# Sequence variants of a minibinder against a flavin reductase family protein

The target was a flavin reductase family protein from Thermomonosporaceae. The binding site combined one face of a helix with neighbouring strands and loops.

Target sequence: MRPGPPVVDAELLRQVAGRFATGVTVVTTVAGGADHALTVTAFTSVSLDPPLVMVSVAKAAPFHGAVLRGGRWAVSVLSEDMRAIAERFAAPDTAAPDTAAPDTAAPDASAPEVGRPEVDGPGQGRGAVTGAVIFTGGVAALECRTHAVHDCGDHSLVVGEVLALDAPDVQGGPLIVYRDGYRTFG

Starting minibinder, 68 residues: LKKKWEQIYDIEDTNGNRYYFFFNTEDEDGDDRIVAFFEDGKFYSDRNDNPVQITKEEFEELIKELKQ

Predicted structure:
Amino acid sequence: MRPGPPVVDAELLRQVAGRFATGVTVVTTVAGGADHALTVTAFTSVSLDPPLVMVSVAKAAPFHGAVLRGGRWAVSVLSEDMRAIAERFAAPDTAAPDTAAPDTAAPDASAPEVGRPEVDGPGQGRGAVTGAVIFTGGVAALECRTHAVHDCGDHSLVVGEVLALDAPDVQGGPLIVYRDGYRTFG
Amino acid sequence: LKKKWEQIYDIEDTNGNRYYFFFNTEDEDGDDRIVAFFEDGKFYSDRNDNPVQITKEEFEELIKELKQ
């Protein structure tokens, strides 16, 4: 006779996972002619050959459908002075991204698929390969096409084959997330 | 027989929307793709980011053809 498994407390898991400090990205895609963006800290390289990275996207986030429809996406790795951009596209329930945004989530979860980043704003450009928005001034950028998607509970793991890379010679360090707070080096 | 379309994923989100993504195996650059999706009660065929609303019957036939 096996008793039921112990229940892992989801809030404690979030807190423990947050002790693994990460950089911060904004993931972007174009779907239906509209730009979509989500701040993501669950980003990692997966393989060098073939060149693969992945992001974890909550199924409840509007970005989830957009990136699955788009099939091509870009990753902007944010610099320390880009906290405002990180906050703009972050989900409301965590310092880490990919839950619903506060100003569009609760009352306006039906907020249109026009969750566009500010196009033509300072610090924005377009990836030459994907057409997706890239936030300039960050420490790195990648452009990907979706290689595989894995159903992982309340998230999908979106694996991308890297099509283009940018490693600009920028001043300053990366934006960091640790224990639900934005940090910088030094 | 060479299978032209490879299904990369079939994913349903928490709102009941569903996305089938097919990659053209004959495209050496990997750019040609079709997404057949059901979103907010409507059915679509989207080739290379050009979505067209279609009927349920057309959607079902499209999926069947792409899986062959």
């Amino acid at each position: 006779m096996r008793p039921g498994p112990p229940v892992v407390d989801a809030e404690l898991l979030r807190q423990v996972a947050g002790r693994f400090a990460t950089g911060v990205t904004v993931v972007t895609t174009v779907a239906g002619g509209a730009d979509h963006a989500l701040t993501v800290t669950a980003f990692t390289s997966v393989s060098l050959d073939p060149p693969l990275v992945m992001v974890s996207v909550a199924k409840a986030a509007p970005f989830h459908g957009a990136v699955l429809r788009g099939g091509r996406w870009a990753v902007s790795v944010l610099s320390e002075d880009m906290r405002a951009i990180a906050e703009r596209f972050a989900a409301p329930d965590t310092a880490a991204p990919d839950t619903a945004a506060p100003d569009t989530a609760a009352p306006d979860a039906s907020a249109p698929e026009v969750g566009r980043p500010e196009v033509d704003g300072p610090g924005q450009g377009r990836g030459a390969v994907t057409g997706a928005v890239i936030f300039t001034g960050g420490v790195a950028a990648l452009e990907c096409r979706t290689h595989a998607v894995h159903d992982c509970g309340d998230h999908s793991l979106v694996v991308g084959e890297v099509l283009a890379l940018d490693a600009p010679d920028v001043q300053g360090g990366p934006l960091i997330v640790y224990r639900d707070g934005y940090r910088t080096f030094g | 027989l060479k299978k032209k379309w490879e299904q990369i994923y079939d994913i349903e989100d928490t709102n009941g929307n569903r996305y089938y993504f097919f990659f053209n195996t004959e495209d050496e650059d990997g750019d040609d793709r079709i997404v057949a999706f059901f979103e907010d009660g409507k059915f679509y065929s989207d080739r290379n980011d050009n979505p067209v609303q279609i009927t349920k019957e057309e959607f079902e036939e499209l999926i069947k053809e792409l899986k062959q």

At the outset, binder Tyr9 and Ile11 lay against a hydrophobic patch formed by target Leu68 and Val149, while binder Tyr19, Val35, Phe37 and Glu39 gathered around target Arg69. Each round mutated the best design so far, called the reference, and was compared with it. All structures and outcomes here are model predictions, untested by experiment.

## Round 1: P51T

P51T left the ranking about where it was. Pro51, on the binder's fifth strand, only grazed target Gly32, and threonine made no lasting contact. There was probably little to lose at such a peripheral spot. The starting design remained the reference.

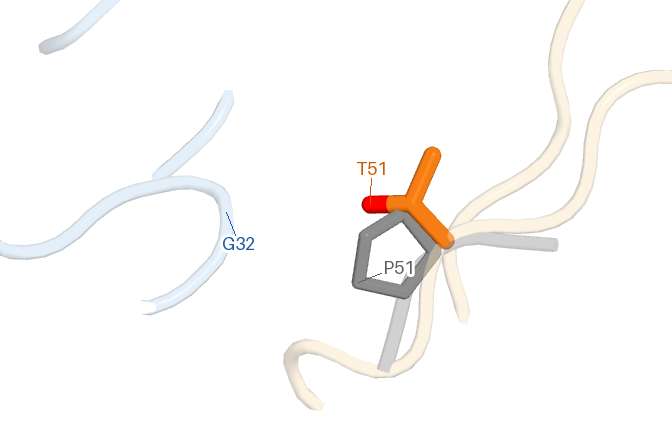
P51T beside target Gly32, with the old side chain in gray, the new one in orange and the target in blue. Each close-up shows one of several predicted models, with close polar atoms joined by dashes; the text counts only contacts that most of the models share.

## Round 2: Y9V

Y9V had no clear effect on predicted binding and was not kept. On the binder's first strand, Tyr9 had hydrogen-bonded to the backbone of target Leu68 and rested against Leu68, Thr146 and Val149. Valine retained the Leu68 and Val149 packing, while binder Ile8 picked up target Thr146. That contact, along with valine's preference for strands, may have offset the lost hydrogen bond.

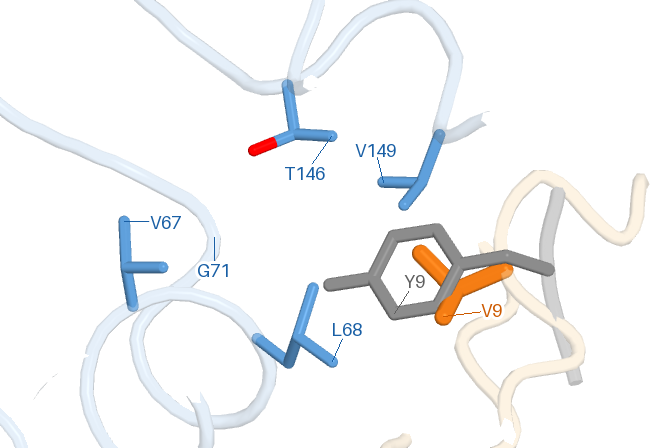
Y9V with target Leu68, Thr146 and Val149.

## Round 3: Y19Q/E39Q

Y19Q/E39Q underperformed by a wide margin in silico. In the reference, Tyr19 on the binder's second strand covered target Gly65, Leu68 and Arg69, and Glu39 on the third formed a salt bridge with that arginine. Glutamine offers neither an aromatic face nor a negative charge, so both holds on the helix were plausibly weakened. The variant could not be placed reliably on the target, leaving its contacts unknown.

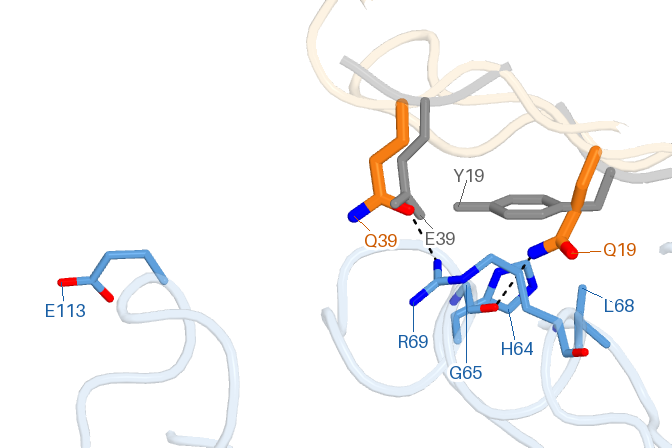
Y19Q/E39Q with target residues including Gly65, Leu68 and Arg69.

## Round 4: Y19M/D29E

The pair Y19M/D29E was predicted to impair binding. Flexible methionine replaced the binder's ring over the target helix, and the second mutation lengthened a loop residue that only brushed target Arg145. No dependable binding geometry emerged. Loss of Tyr19 seemed the likelier cause, given its broader contacts and round 3, but neither mutation was tested alone.

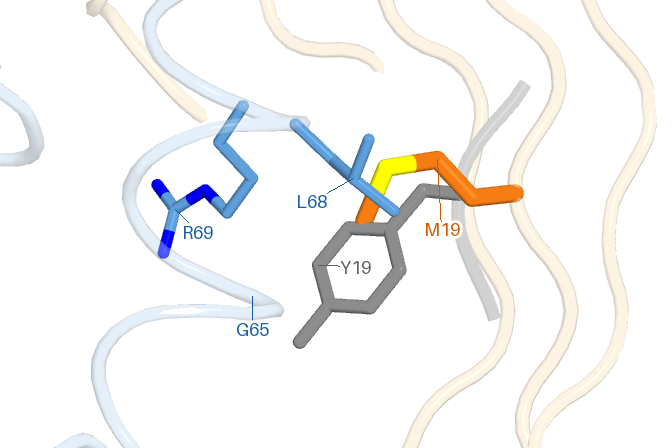
Y19M with target Gly65, Leu68 and Arg69.

## Round 5: I8Y

With I8Y, the design ranked level with the reference, which stayed in place. Ile8, on the binder's first strand, skimmed target His147 and Ala148. Tyrosine reached Thr146 as well, but just as lightly, so the larger ring apparently found nowhere to bury itself.

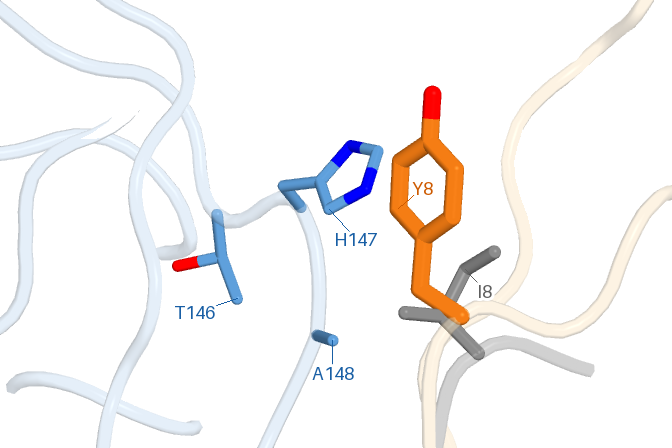
I8Y with target Thr146, His147 and Ala148.

## Round 6: F21M/F37Y

F21M/F37Y improved the modelled interface and became the reference. On the binder's second strand, Met21 sat against target Gly71, and on the third, Tyr37 lay against target Arg69, just as the phenylalanines had. The new contact was elsewhere, between binder Phe23 and target Arg145. A more pliable side chain at position 21 may have let the sheet settle differently, though the gain could not be assigned to either mutation.

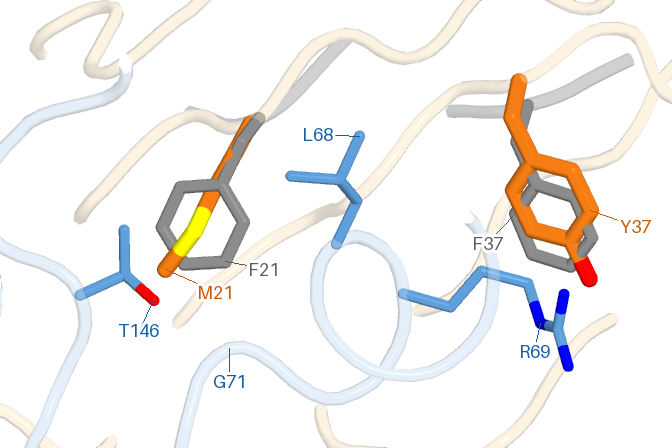
F21M/F37Y with target Leu68, Arg69, Gly71 and Thr146.

## Round 7: I8L/Y9R/E39M

I8L/Y9R/E39M was predicted to diminish binding sharply. Binder Ile8 had leaned on target Thr146, binder Tyr9 had covered the hydrophobic patch, and binder Glu39 had paired with target Arg69. The model gave no trustworthy arrangement for the variant. Putting a charge on a nonpolar surface while removing a salt bridge could explain the drop, but the individual effects were not separable.

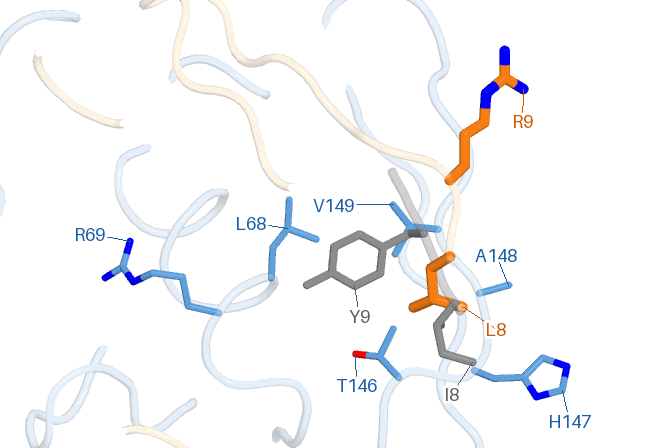
I8L and Y9R with target Leu68, Arg69 and Thr146 through Val149.

## Round 8: D49T

D49T made little difference in silico and was not carried forward. Asp49, in a binder loop, had touched target Ala31 and hydrogen-bonded to the backbone of Gly32 and Gly33. Threonine held none of these contacts. Among other shifts, binder Asp31 gained a salt bridge to target Arg145, while binder Phe23 left that arginine. Either the changes balanced out or the loop contacts contributed little.

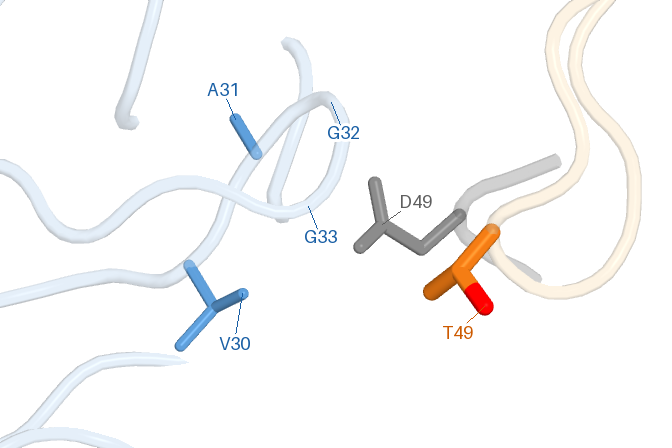
D49T with target Val30, Ala31, Gly32 and Gly33.

## Round 9: I8E/E39D

The modelled interface deteriorated with I8E/E39D. Binder position 8 moved its packing from target Thr146 to Ala148, and binder Asp39 still paired with target Arg69. Binder Met21, Phe23 and Asp49 lost their packing, although binder Asp31 gained a salt bridge to target Arg145. The shorter acid at position 39 may have shifted the binder, with any added cost of Glu8 unclear.

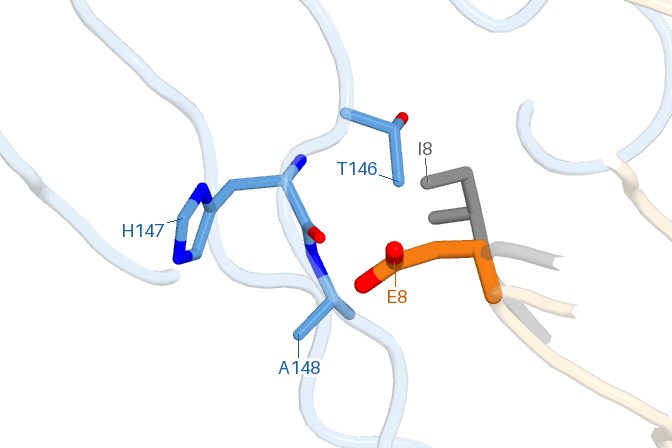
I8E with target Thr146, His147 and Ala148.

## Round 10: M21E

M21E ranked worse than the reference. Binder Met21 had rested on target Gly71, whereas glutamate made only glancing contact with target Leu68 and Thr146. Packing by binder Phe23 and Asp49 also disappeared. A carboxylate is costly to remove from water, and this one appeared to have no positive partner to repay that cost.

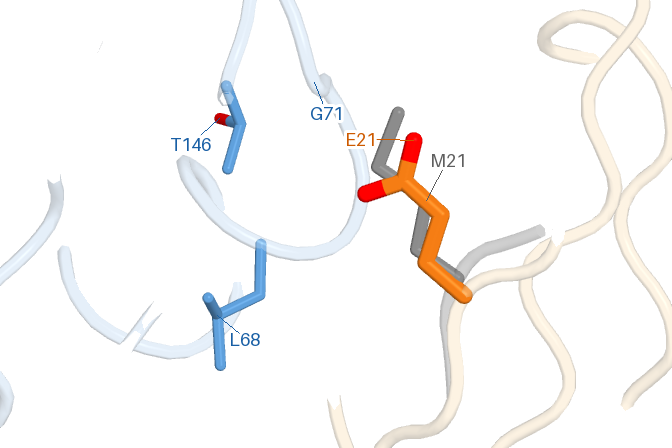
M21E with target Leu68, Gly71 and Thr146.

## Round 11: E39D

On its own, E39D underperformed in silico. The salt bridge to target Arg69 survived, but binder Met21, Phe23 and Val35 came away from target Gly71, Arg145 and Arg69, respectively. In return, binder Asp13 met target Lys59. Aspartate is one methylene shorter than glutamate, so maintaining the charge pair probably pulled the sheet out of its preferred fit.

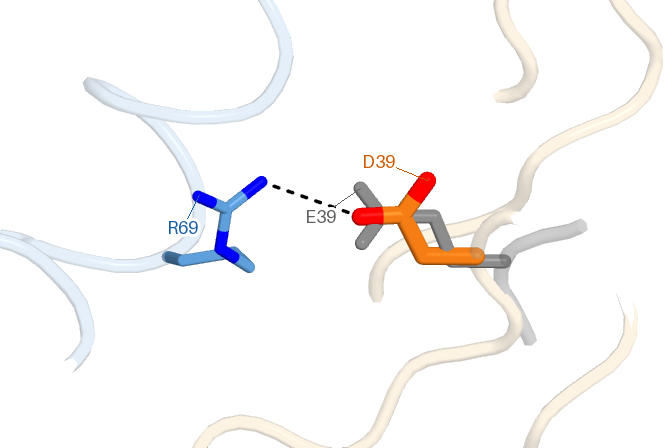
E39D with target Arg69.

## Round 12: I11L/T14W

I11L/T14W was predicted to diminish binding. Ile11, on the binder's first strand, had spanned target Leu68, Val149 and Asp151, and leucine gave up Leu68. In the following binder loop, Trp14 kept threonine's contact with target Lys59 and added Asp154. Other packing appeared too, but binder Tyr19 lost target Gly65. Isoleucine's branching may have suited the patch better, or the bulky tryptophan may have displaced the binder.

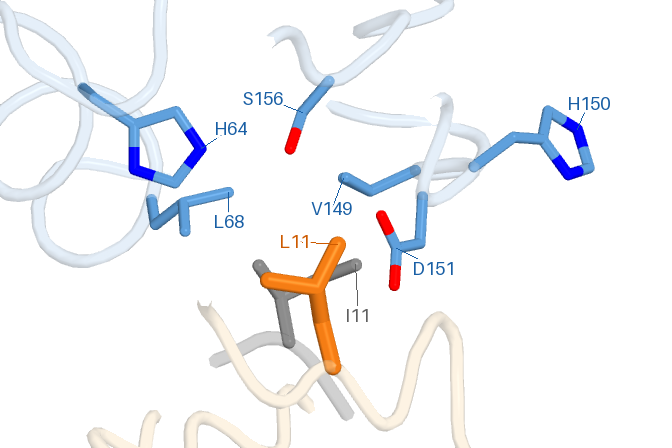
I11L with target residues including Leu68, Val149 and Asp151.

## Round 13: Y9V

Y9V, now on the F21M/F37Y background, outperformed the reference in silico and replaced it. Binder Val9 touched only target Val149, giving up tyrosine's contacts with Leu68 and Thr146. However, binder Ile8 gained a backbone-to-backbone hydrogen bond with target Val149, and binder Arg33 moved against target Arg145 as binder Met21 and Phe23 lost their packing. The smaller side chain plausibly let the binder and target strands draw together. Since the same mutation was neutral in round 2, its benefit seemed to depend on the surrounding sequence.

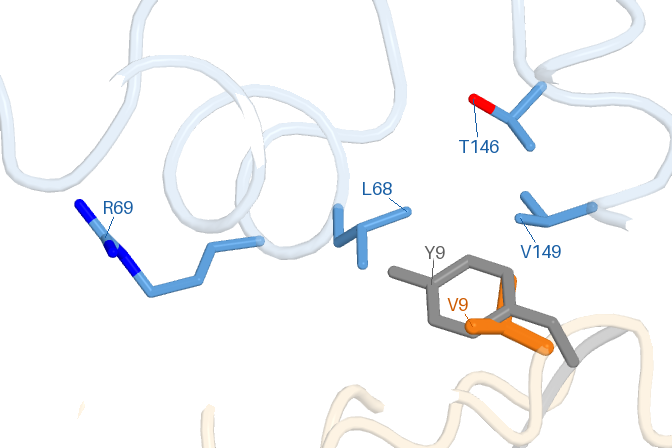
Y9V with target Leu68, Arg69, Thr146 and Val149.

## Round 14: E6K/N15K/F59Y

Predicted binding was essentially unchanged by E6K/N15K/F59Y, and the reference stood. These binder positions, in the first strand, a loop and the helix respectively, had no persistent target contact before or after. Binder Met21 and Asp49 regained packing while binder Ile8 lost target His147, shifts that may have cancelled out.

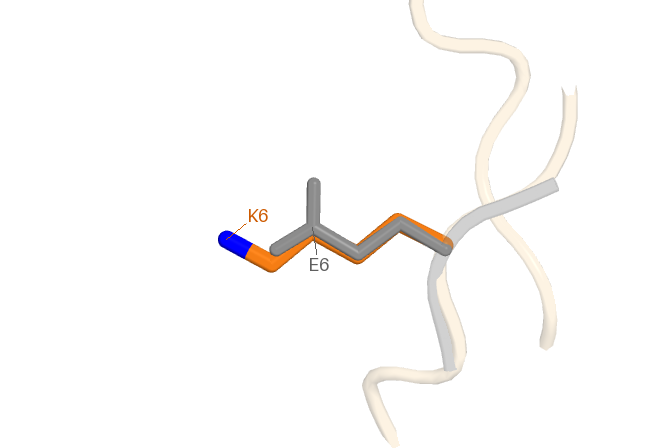
E6K, with no target residue near enough to be drawn.

## Round 15: I8H/M21Q/D49H

The I8H/M21Q/D49H variant ranked far worse. In the reference, binder Ile8 lay against target His147 and hydrogen-bonded to the Val149 backbone. Binder Met21 lightly touched target Leu68 and Gly71, and binder Asp49 bonded to the backbone of target Gly32. The variant's placement was too uncertain to read contacts from. Polar replacements at positions 8 and 21 may have unsettled the sheet's fit, though His49 could also have contributed.

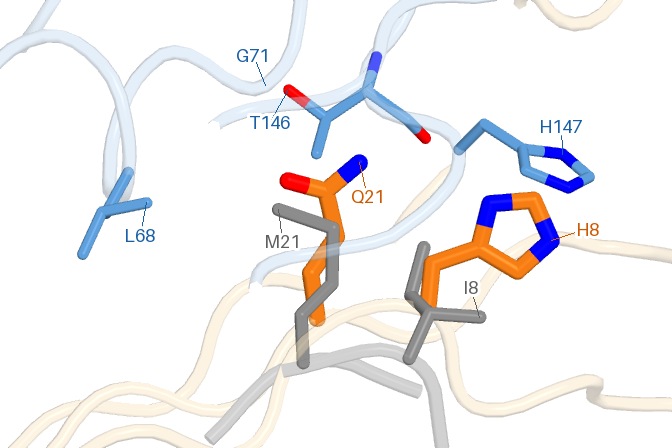
I8H and M21Q with target Leu68, Gly71, Thr146 and His147.

## Round 16: K3G/N15K/F59Y

K3G/N15K/F59Y was predicted to boost binding and became the reference. Binder positions 3 and 15, in loops, and 59, in the helix, made no sustained target contact in either form. The only addition was binder Asp49 against target Ala31, also seen in round 14, so the contacts did not explain the gain. That round shared N15K/F59Y, which pointed to either adding K3G or omitting E6K.

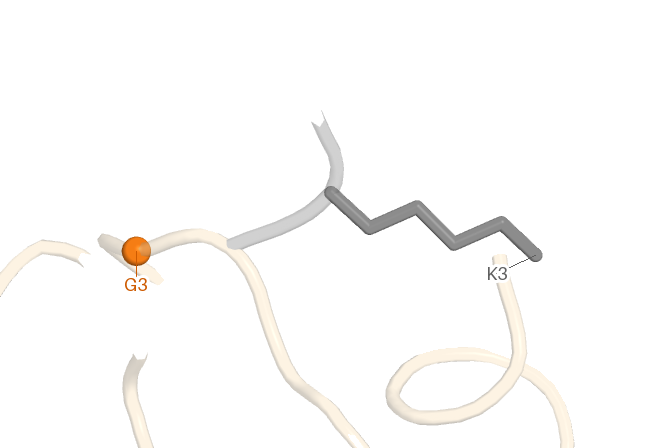
K3G with the old binder overlaid on the new pose and no target residue close enough to show.

## The final design

The best design overall came from round 16. It carried K3G/Y9V/N15K/F21M/F37Y/F59Y, ranked far better than the start and had a confidently predicted interface.

Final sequence: LKGKWEQIVDIEDTKGNRYYMFFNTEDEDGDDRIVAYFEDGKFYSDRNDNPVQITKEEYEELIKELKQ

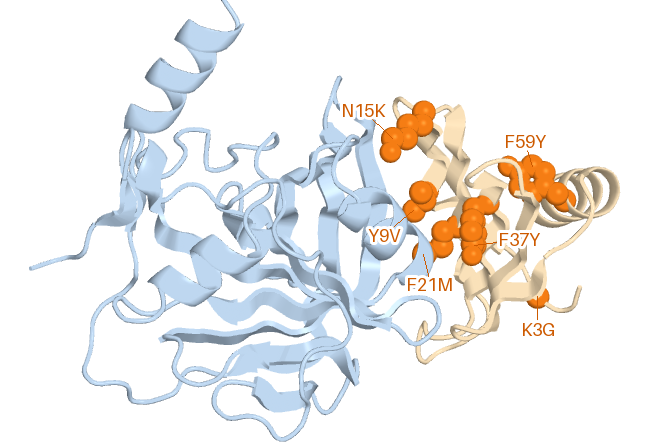
The final complex, with the target in pale blue, the binder in pale orange and side chains that differ from the start as orange spheres.

## What this target wants from a binder

The predictions favored β-branched hydrophobic residues along the binder's first strand. Ile8 lay on target His147 and paired its backbone with target Val149, while Ile11 bridged target Leu68, Val149 and Asp151. Valine was preferred to tyrosine at binder position 9 only once Met21 and Tyr37 were present.

At the target helix, the favored arrangement was an aromatic binder Tyr19 across target Gly65, Leu68 and Arg69, with binder Val35 and Tyr37 flanking the arginine. Binder position 39 did best with glutamate, whose length appeared to matter even when the charge was preserved. At the edges, binder residues 29 to 31 engaged target Arg145, and binder Asp49 met the target's Gly32 loop, although threonine was tolerated in its place.

The models argued against shortening binder Glu39 or placing glutamate at position 21. More tentatively, because these mutations came in combinations, they disfavored replacing binder Tyr19, neutralizing position 39, putting charged residues at 8 or 9, and pairing Leu11 with Trp14.